The target was bacterial glycine cleavage system H protein.

Target sequence: MNKLNFPPDLLYHPEHLWVRRLEDGLALIGVSDFAQDQLGKVVYIDLPQPDDAVEAGREMGAIESAKSVSDLIAPLSGVVVEVNAALDQDPSPLNADPYGQGWIAKIRPSQPEELDALLPVHEYLRRIQ

Starting binder sequence: SKEEILEILEELRESLRKLIKYLQEKAKGMPKDSEEYSEIREIIKEVKKIRKAVARAKVELAQ

Co-folded model of the target and the binder:
Amino acid sequence: MNKLNFPPDLLYHPEHLWVRRLEDGLALIGVSDFAQDQLGKVVYIDLPQPDDAVEAGREMGAIESAKSVSDLIAPLSGVVVEVNAALDQDPSPLNADPYGQGWIAKIRPSQPEELDALLPVHEYLRRIQ
Amino acid sequence: SKEEILEILEELRESLRKLIKYLQEKAKGMPKDSEEYSEIREIIKEVKKIRKAVARAKVELAQ
């Protein structure tokens, strides 16, 4: 049985996304190890498109497994500047390497103060118990 | 039969995925400030809604 991992240098959202701040002010996002475990084997990801405007707490895409269709909830408001197009060909990195090759999108934040509302790892862990 | 319906839903789900991908590739060749770009982006959004509904129907029927 694999242990779930939660890097301490990331920010987390209650809808089970991680956020990594990048040097150029962008935010890289993906799903947490908890989320990928709960979803099971992902068969398709409805990725957002570059230039999509997204709003924190609103749907920005979807993740499909054999048994469920889950909304991908935006952890920040902003504009999508890049997506991980490799996930179109093979979504398995979302399960196998959610913090690395399983990244989903880069967002240019439009309301940077929203980063302050995201959870550090210890608060996120408390929520998922 | 239930199996035949599930097969039809899966075929439709896959066809919609292909349509979305085709439209996304076409959008890459358009100037981002063009009316055509804006229009194709809206079409992609509507097709995605349809595909999501098909995927959900398939999950619901399979239960």
């Amino acid at each position: 049985m694999n242990k779930l991992n939660f890097p301490p240098d990331l920010l987390y959202h209650p809808e089970h996304l991680w956020v990594r701040r990048l040097e150029d002010g962008l935010a890289l996002i993906g799903v947490s190890d908890f989320a990928q475990d709960q979803l099971g084997k992902v068969v398709y990801i409805d990725l957002p498109q570059p230039d999509d405007a997204v709003e924190a707490g609103r749907e920005m895409g979807a993740i499909e497994s054999a048994k469920s269709v889950s909304d991908l909830i935006a952890p920040l408001s902003g504009v999508v500047v890049e997506v991980n197009a490799a996930l179109d060909q093979d979504p398995s990195p979302l399960n196998a390497d959610p913090y690395g090759q399983g990244w989903i999108a880069k967002i240019r934040p439009s309301q940077p103060e929203e980063l302050d509302a995201l959870l550090p790892v210890h608060e996120y862990l408390r929520r998922i118990q | 039969s239930k199996e035949e319906i599930l097969e039809i839903l899966e075929e439709l789900r896959e066809s919609l995925r292909k349509l979305i991908k085709y439209l996304q590739e076409k959008a890459k060749g358009m100037p981002k400030d063009s009316e055509e770009y804006s229009e194709i982006r809206e079409i992609i959004k509507e097709v995605k809604k349809i595909r999501k509904a098909v995927a959900r129907a398939k999950v619901e029927l399979a239960q």

All structures were computer models of the binder with its target, and all binding outcomes were predictions from them, not measurements.

## Mutant 1

R41L/R51Y/K52N/A55K changed the binder's second helix. R41 had contacted target Q49, P50 and D52, R51 target Y44 and E64, K52 target E59 and D71, and A55 target E64. The mutant scored far below the parent sequence, the starting binder, and yielded no reliable complex. Removing three salt-bridging residues from an acidic surface probably contributed.

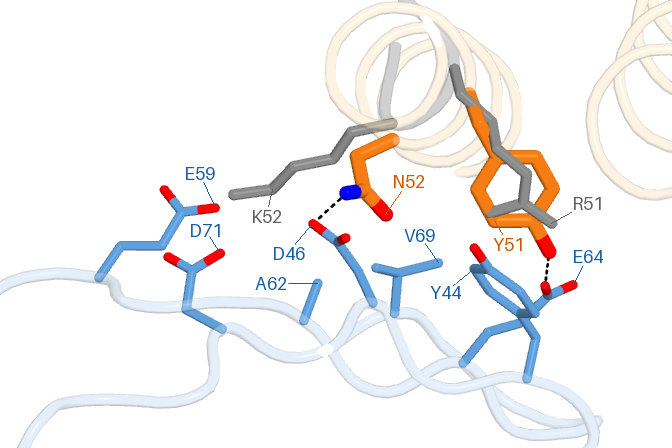
K52N and R51Y near target Y44, E59, E64 and D71, with old side chains gray, new ones orange and target residues blue. Dashes in these pictures mark polar contacts in a single prediction; the description keeps to bonds found in a majority of the models.

## Mutant 2

In K32M/A55S/R56K/V59A, the binder's loop residue K32 had paired with target D51. A55, R56 and V59 had lain along target E64, K67–V69 and D71. The set was predicted to be very harmful, and its placement was uncertain. Lost charge and thinner packing were both possible causes.

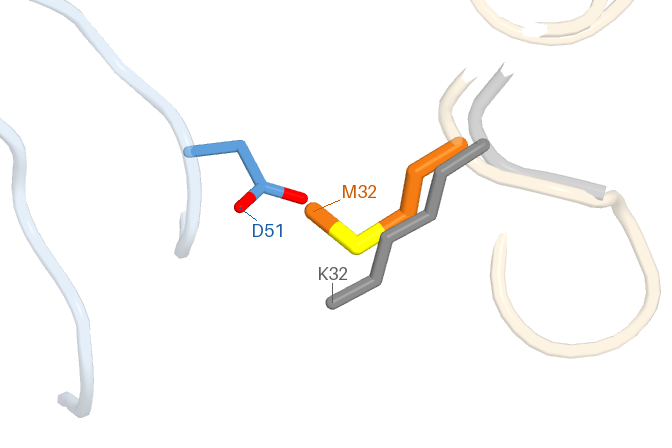
K32M beside target D51, laid onto the parent's pose.

## Mutant 3

Q24K/K28D/R41Y/R51Y replaced Q24, which grazed target Q49, the non-contacting K28, and the arginines paired with target D52 and E64. It scored below the parent sequence. K24 gained a salt bridge to target D88, and both tyrosines still packed, with Y51 hydrogen-bonding to target E64. Neutral rings apparently could not make up for the arginines' salt bridges.

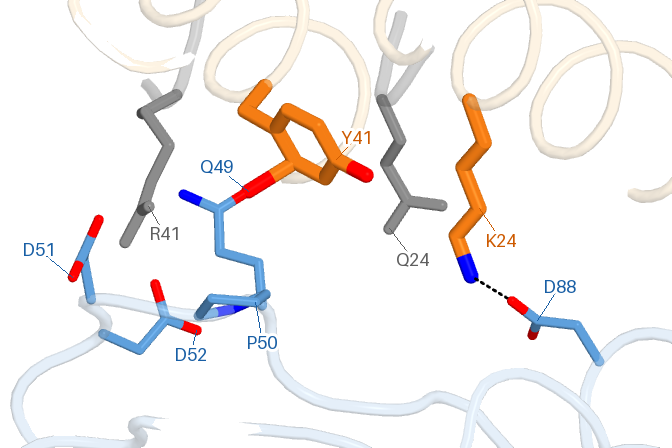
R41Y and Q24K with target Q49, D52 and D88.

## Mutant 4

K21Q/K32Q/R51V/A55V altered the lysines paired with target D88 and D51, and two residues touching target E64. This was predicted to be strongly harmful. No dependable pose emerged, plausibly because so much complementary charge was gone.

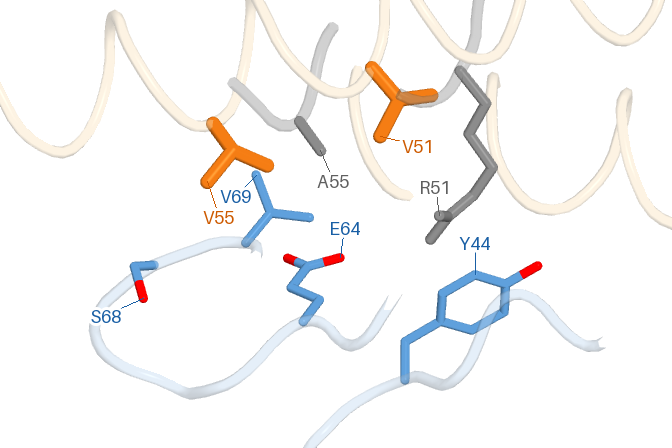
A55V and R51V near target Y44, E64 and V69.

## Mutant 5

I40V/K45Y/R51Y/R56K changed two positions without steady contacts, plus the arginines bridging to target E64 and D71. The result scored below the parent sequence. Y51 hydrogen-bonded to target E64 and K56 packed on target V69, but neither formed a salt bridge. Binder R13 also lost its bridge to target E64, and binder V59 left target S68. Weaker charge pairing was the likely cost.

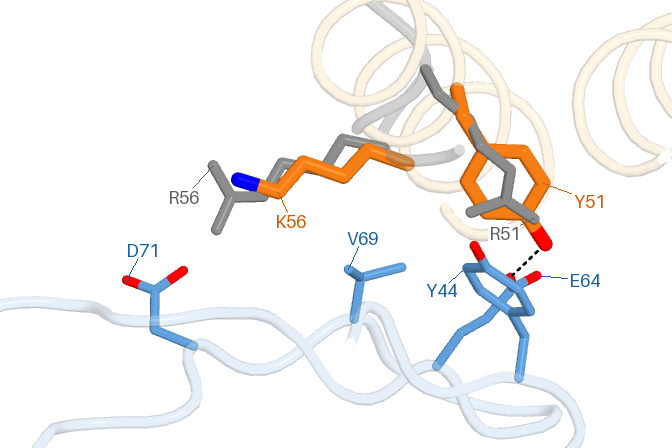
R51Y and R56K with target Y44, E64, V69 and D71.

## Mutant 6

Before R13Y/R17Y/K32N/R56Y, binder R13, K32 and R56 had paired with target E64, D51 and D71 respectively, while R17 rested on target Y44. The replacements were predicted to be harmless, with no clear gain. Y13, Y17 and N32 hydrogen-bonded to target E64, D88 and D51, and Y56 packed on target V69. These contacts may have offset the lost salt bridges, including that of binder R51.

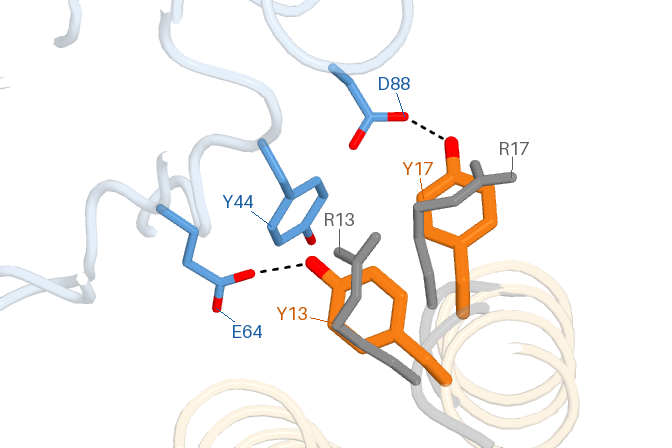
R17Y and R13Y with target Y44, E64 and D88.

## Mutant 7

K32Y/R41K/K48G/K52Q involved binder residues paired, in order, with target D51, D52, D46 and E59/D71. It scored far below the parent sequence and had no trustworthy pose. Besides the lost charges, glycine may have destabilized the second helix.

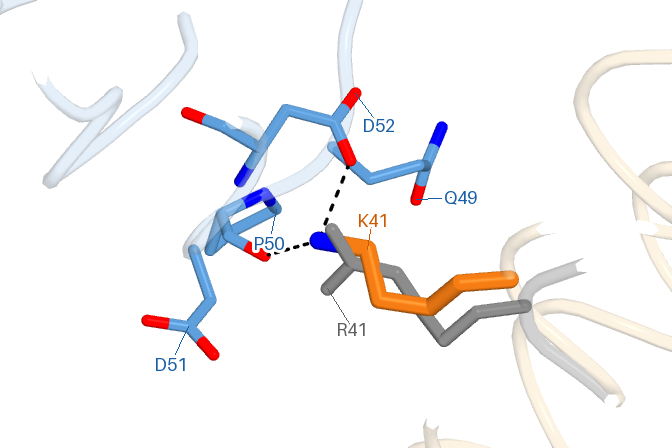
R41K near target Q49, P50 and D52.

## Mutant 8

R13Y/R41Y/K48R replaced the partners of target E64, D52 and D46. Binder K48 had also hydrogen-bonded to the backbone of target L47. The combination was predicted to be very harmful. Without a credible complex, no single replacement could be blamed.

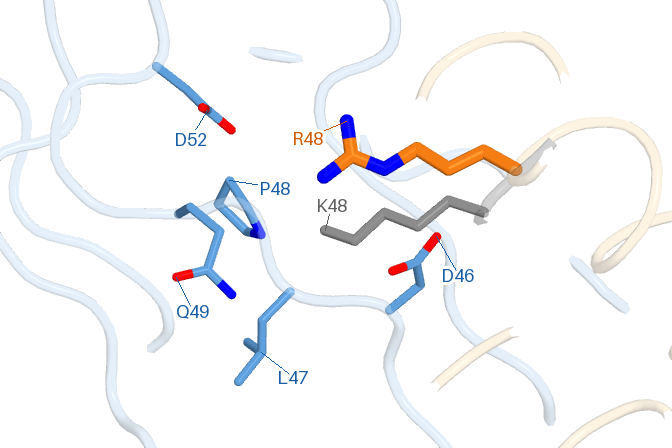
K48R near target D46, L47 and Q49.

## Mutant 9

K32H/K48N/A55H changed residues lying against target D51, D46 and E64. The mutant fell far below the parent sequence in the predictions and could not be placed reliably. Histidine may have been too bulky for the spot that alanine occupied.

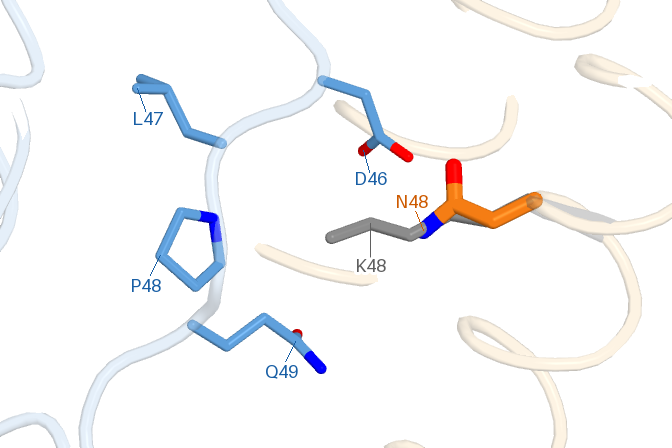
K48N beside target D46 and L47, laid onto the parent's pose.

## Mutant 10

In R13Y/R17E/Y37S/K48R, the old residues had touched target E64, Y44, P50/D51 (only lightly) and D46/L47. These replacements were predicted to be severely harmful, leaving the pose unresolved. Binder E17 may have been repelled by the acidic surface.

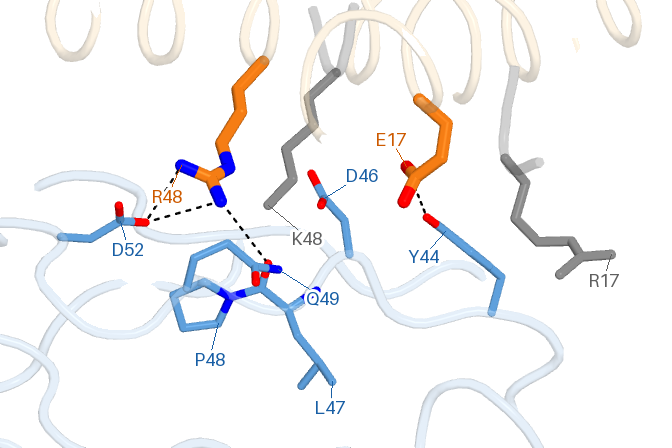
K48R and R17E near target Y44, D46 and L47.

## Mutant 11

K21R/Y37F/K52V altered the partner of target D88, a tyrosine brushing target P50 and D51, and the lysine bridging target E59 and D71. It scored below the parent sequence. R21 kept its salt bridge, F37 made no steady contact, and V52 only skimmed the target. Losing the charge at 52 seemed the likeliest cause.

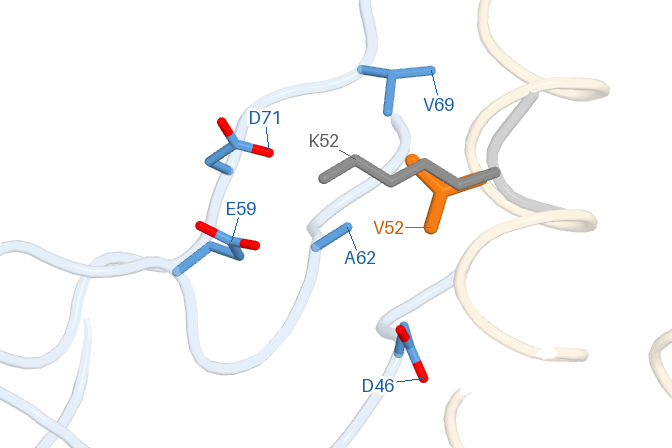
K52V with target E59, A62, V69 and D71.

## Mutant 12

R13K/R17H/K48A changed the binder residues contacting target E64, Y44 and D46/L47. The set was predicted to be very helpful and became the parent sequence. K13 kept the salt bridge, H17 packed on and hydrogen-bonded to target Y44, and A48 scarcely reached target D46. Binder K52 gained packing on target A62, and binder R56 a hydrogen bond to the target V69 backbone.

Shorter side chains may have let the helices settle better. However, the replacements were not tested separately, and size alone did not explain the earlier results with glycine or asparagine at 48.

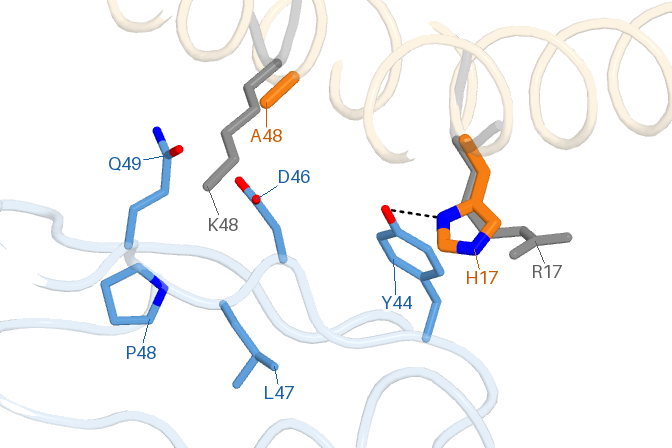
K48A and R17H with target Y44, D46 and L47.

## Mutant 13

E14I/Y37Q/K45Y/R51H replaced non-contacting E14, Y37 near target D51, K45 (now paired with target D52) and R51 on target Y44 and E64. It scored far below the new parent sequence, with no convincing pose. The loss of two salt-bridging residues was a plausible reason.

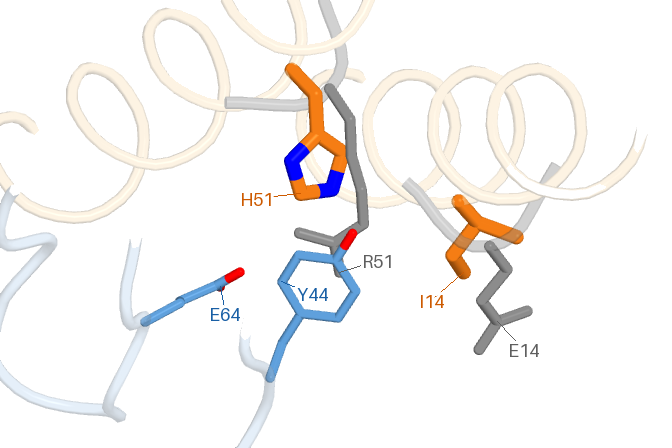
R51H and E14I near target Y44 and E64.

## Mutant 14

K13Y/K45M/R51E changed both binder partners of target E64 and one of target D52. It was predicted to be highly harmful and gave no settled complex. An acid at 51 would probably have repelled target E64.

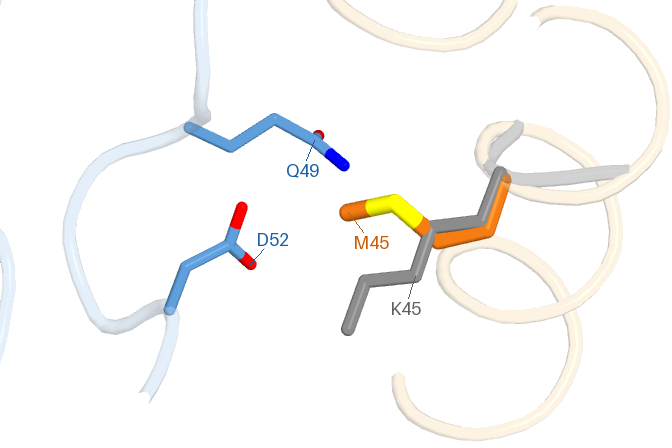
K45M beside target Q49 and D52, laid onto the parent's pose.

## Mutant 15

K13L/R51Y/R56Y/Q63S also replaced both partners of target E64, along with R56 on target V69 and D71, and Q63, which grazed target K67. The mutant scored far below the parent sequence. Its pose was uncertain, but leaving target E64 without a positive partner may have mattered.

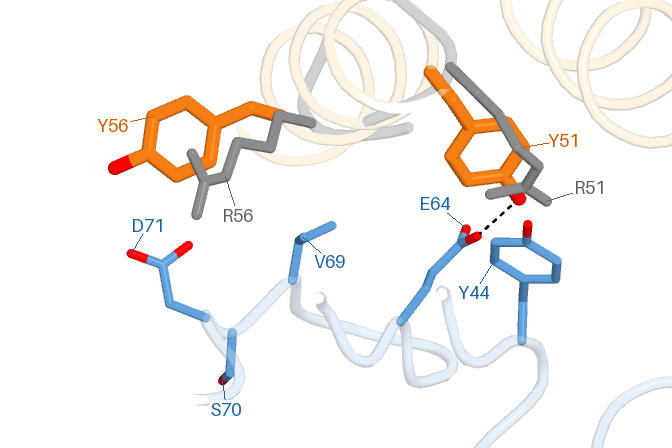
R51Y and R56Y near target Y44, E64, V69 and D71.

## Mutant 16

E10Q/Q24K/A27R/K58Y changed positions with no steady contacts, apart from Q24's light touch on target Q49. Predicted to be helpful, all four were carried forward. K24 took over the salt bridge to target D88 from binder K21, which turned to target Q89. R27 and the backbone of binder R41 hydrogen-bonded to target Q49, while Q10 and Y58 made no steady contact.

Binder H17 traded its hydrogen bond to target Y44 for one to the target D88 backbone, and binder R56 lost its backbone hydrogen bond. The gain probably came from extending the first helix's contacts.

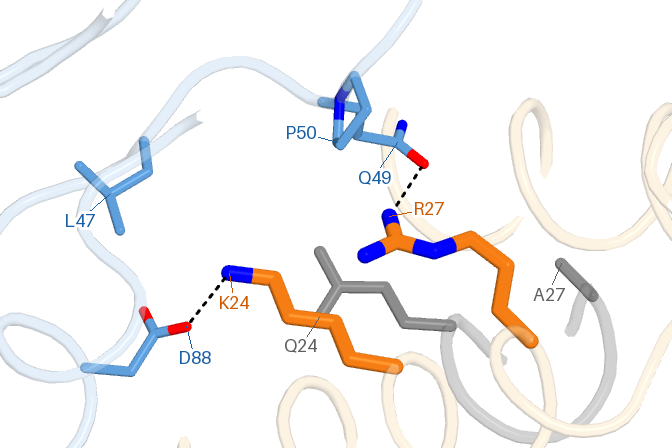
Q24K and A27R with target Q49 and D88.

## Mutant 17

In K21L/K28D/K49R/R56I, binder K21 had hydrogen-bonded to target Q89, R56 had contacted target V69 and D71, and the other two had no steady partners. The mutant scored above the parent sequence and replaced it. L21 packed on target D88 and I56 on target V69, while D28 and R49 stayed out of contact. Nonpolar packing may have sufficed because binder K24 and K52 already paired with target D88 and D71.

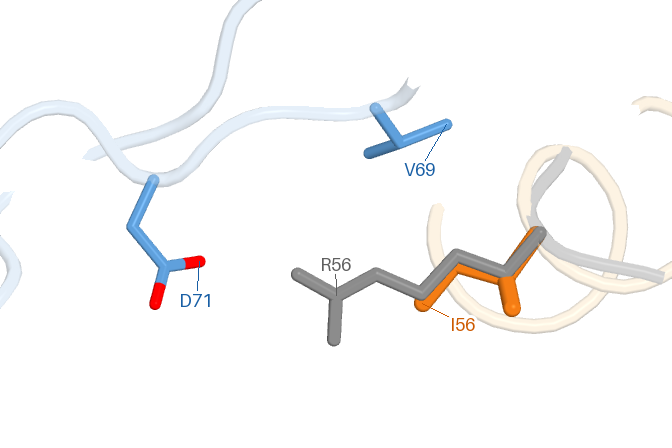
R56I with target V69 and D71.

## Mutant 18

K13G/I44V/A55V changed the binder residue salt-bridged to target E64 and two packed on target Q49 and E64. The predicted effect was very harmful. G13 lost contact, and binder H17 lost its hydrogen bond to target D88. V44 still packed on target Q49, and V55 touched target E64 and V69. The missing salt bridge, a glycine-loosened helix or crowding at 55 could each have contributed.

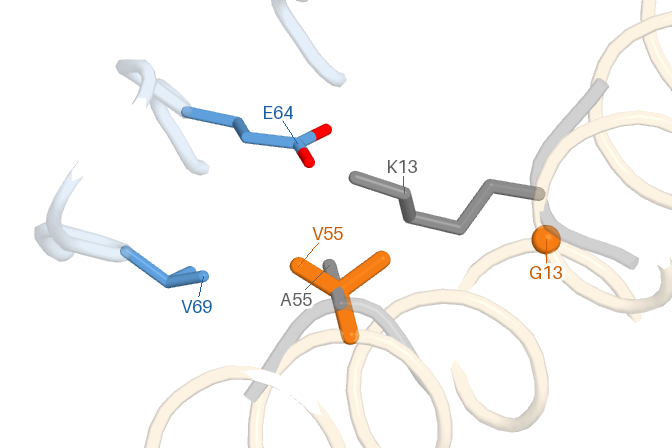
A55V and K13G with target E64 and V69.

## Overall best design

Mutant 17 was the best, combining its replacements with those of mutants 12 and 16. It scored far above the starting binder, and its interface was modelled with confidence.

Final sequence: SKEEILEILQELKESLHKLILYLKEKRDGMPKDSEEYSEIREIIKEVARIRKAVAIAYVELAQ

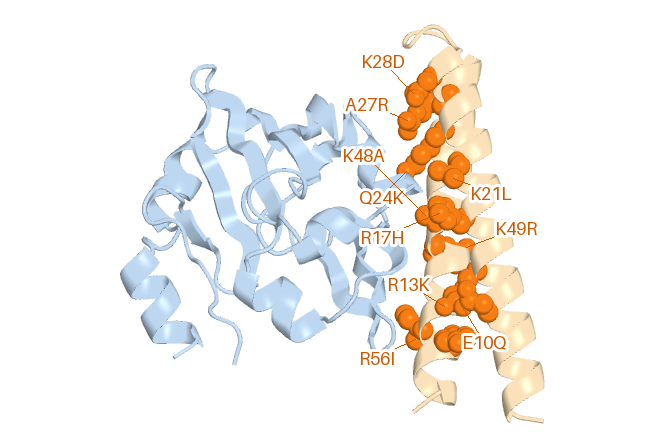
The final complex, with the target pale blue, the binder pale orange and side chains that differ from the start as orange spheres.

## What the target wanted

The predictions favored positive side chains aimed at particular target acids: binder K13 and R51 at E64, R41 and K45 at D52, K52 at D71, and K24 at D88. Every mutant replacing R41, R51, K52 or A55 scored below its parent, though always with other replacements present.

Between these pairs, the models favored compact or nonpolar side chains: binder H17 on target Y44, L21 on target D88, I44 on target Q49, A55 on target E64, and I56 and V59 on target V69. Binder R27 added a hydrogen bond to target Q49. Not every salt bridge was needed, since alanine at 48 and isoleucine at 56 both belonged to improved designs.

The predictions argued against removing several central positive charges at once, placing acids at binder 17 or 51, enlarging position 55, or introducing glycine into either helix.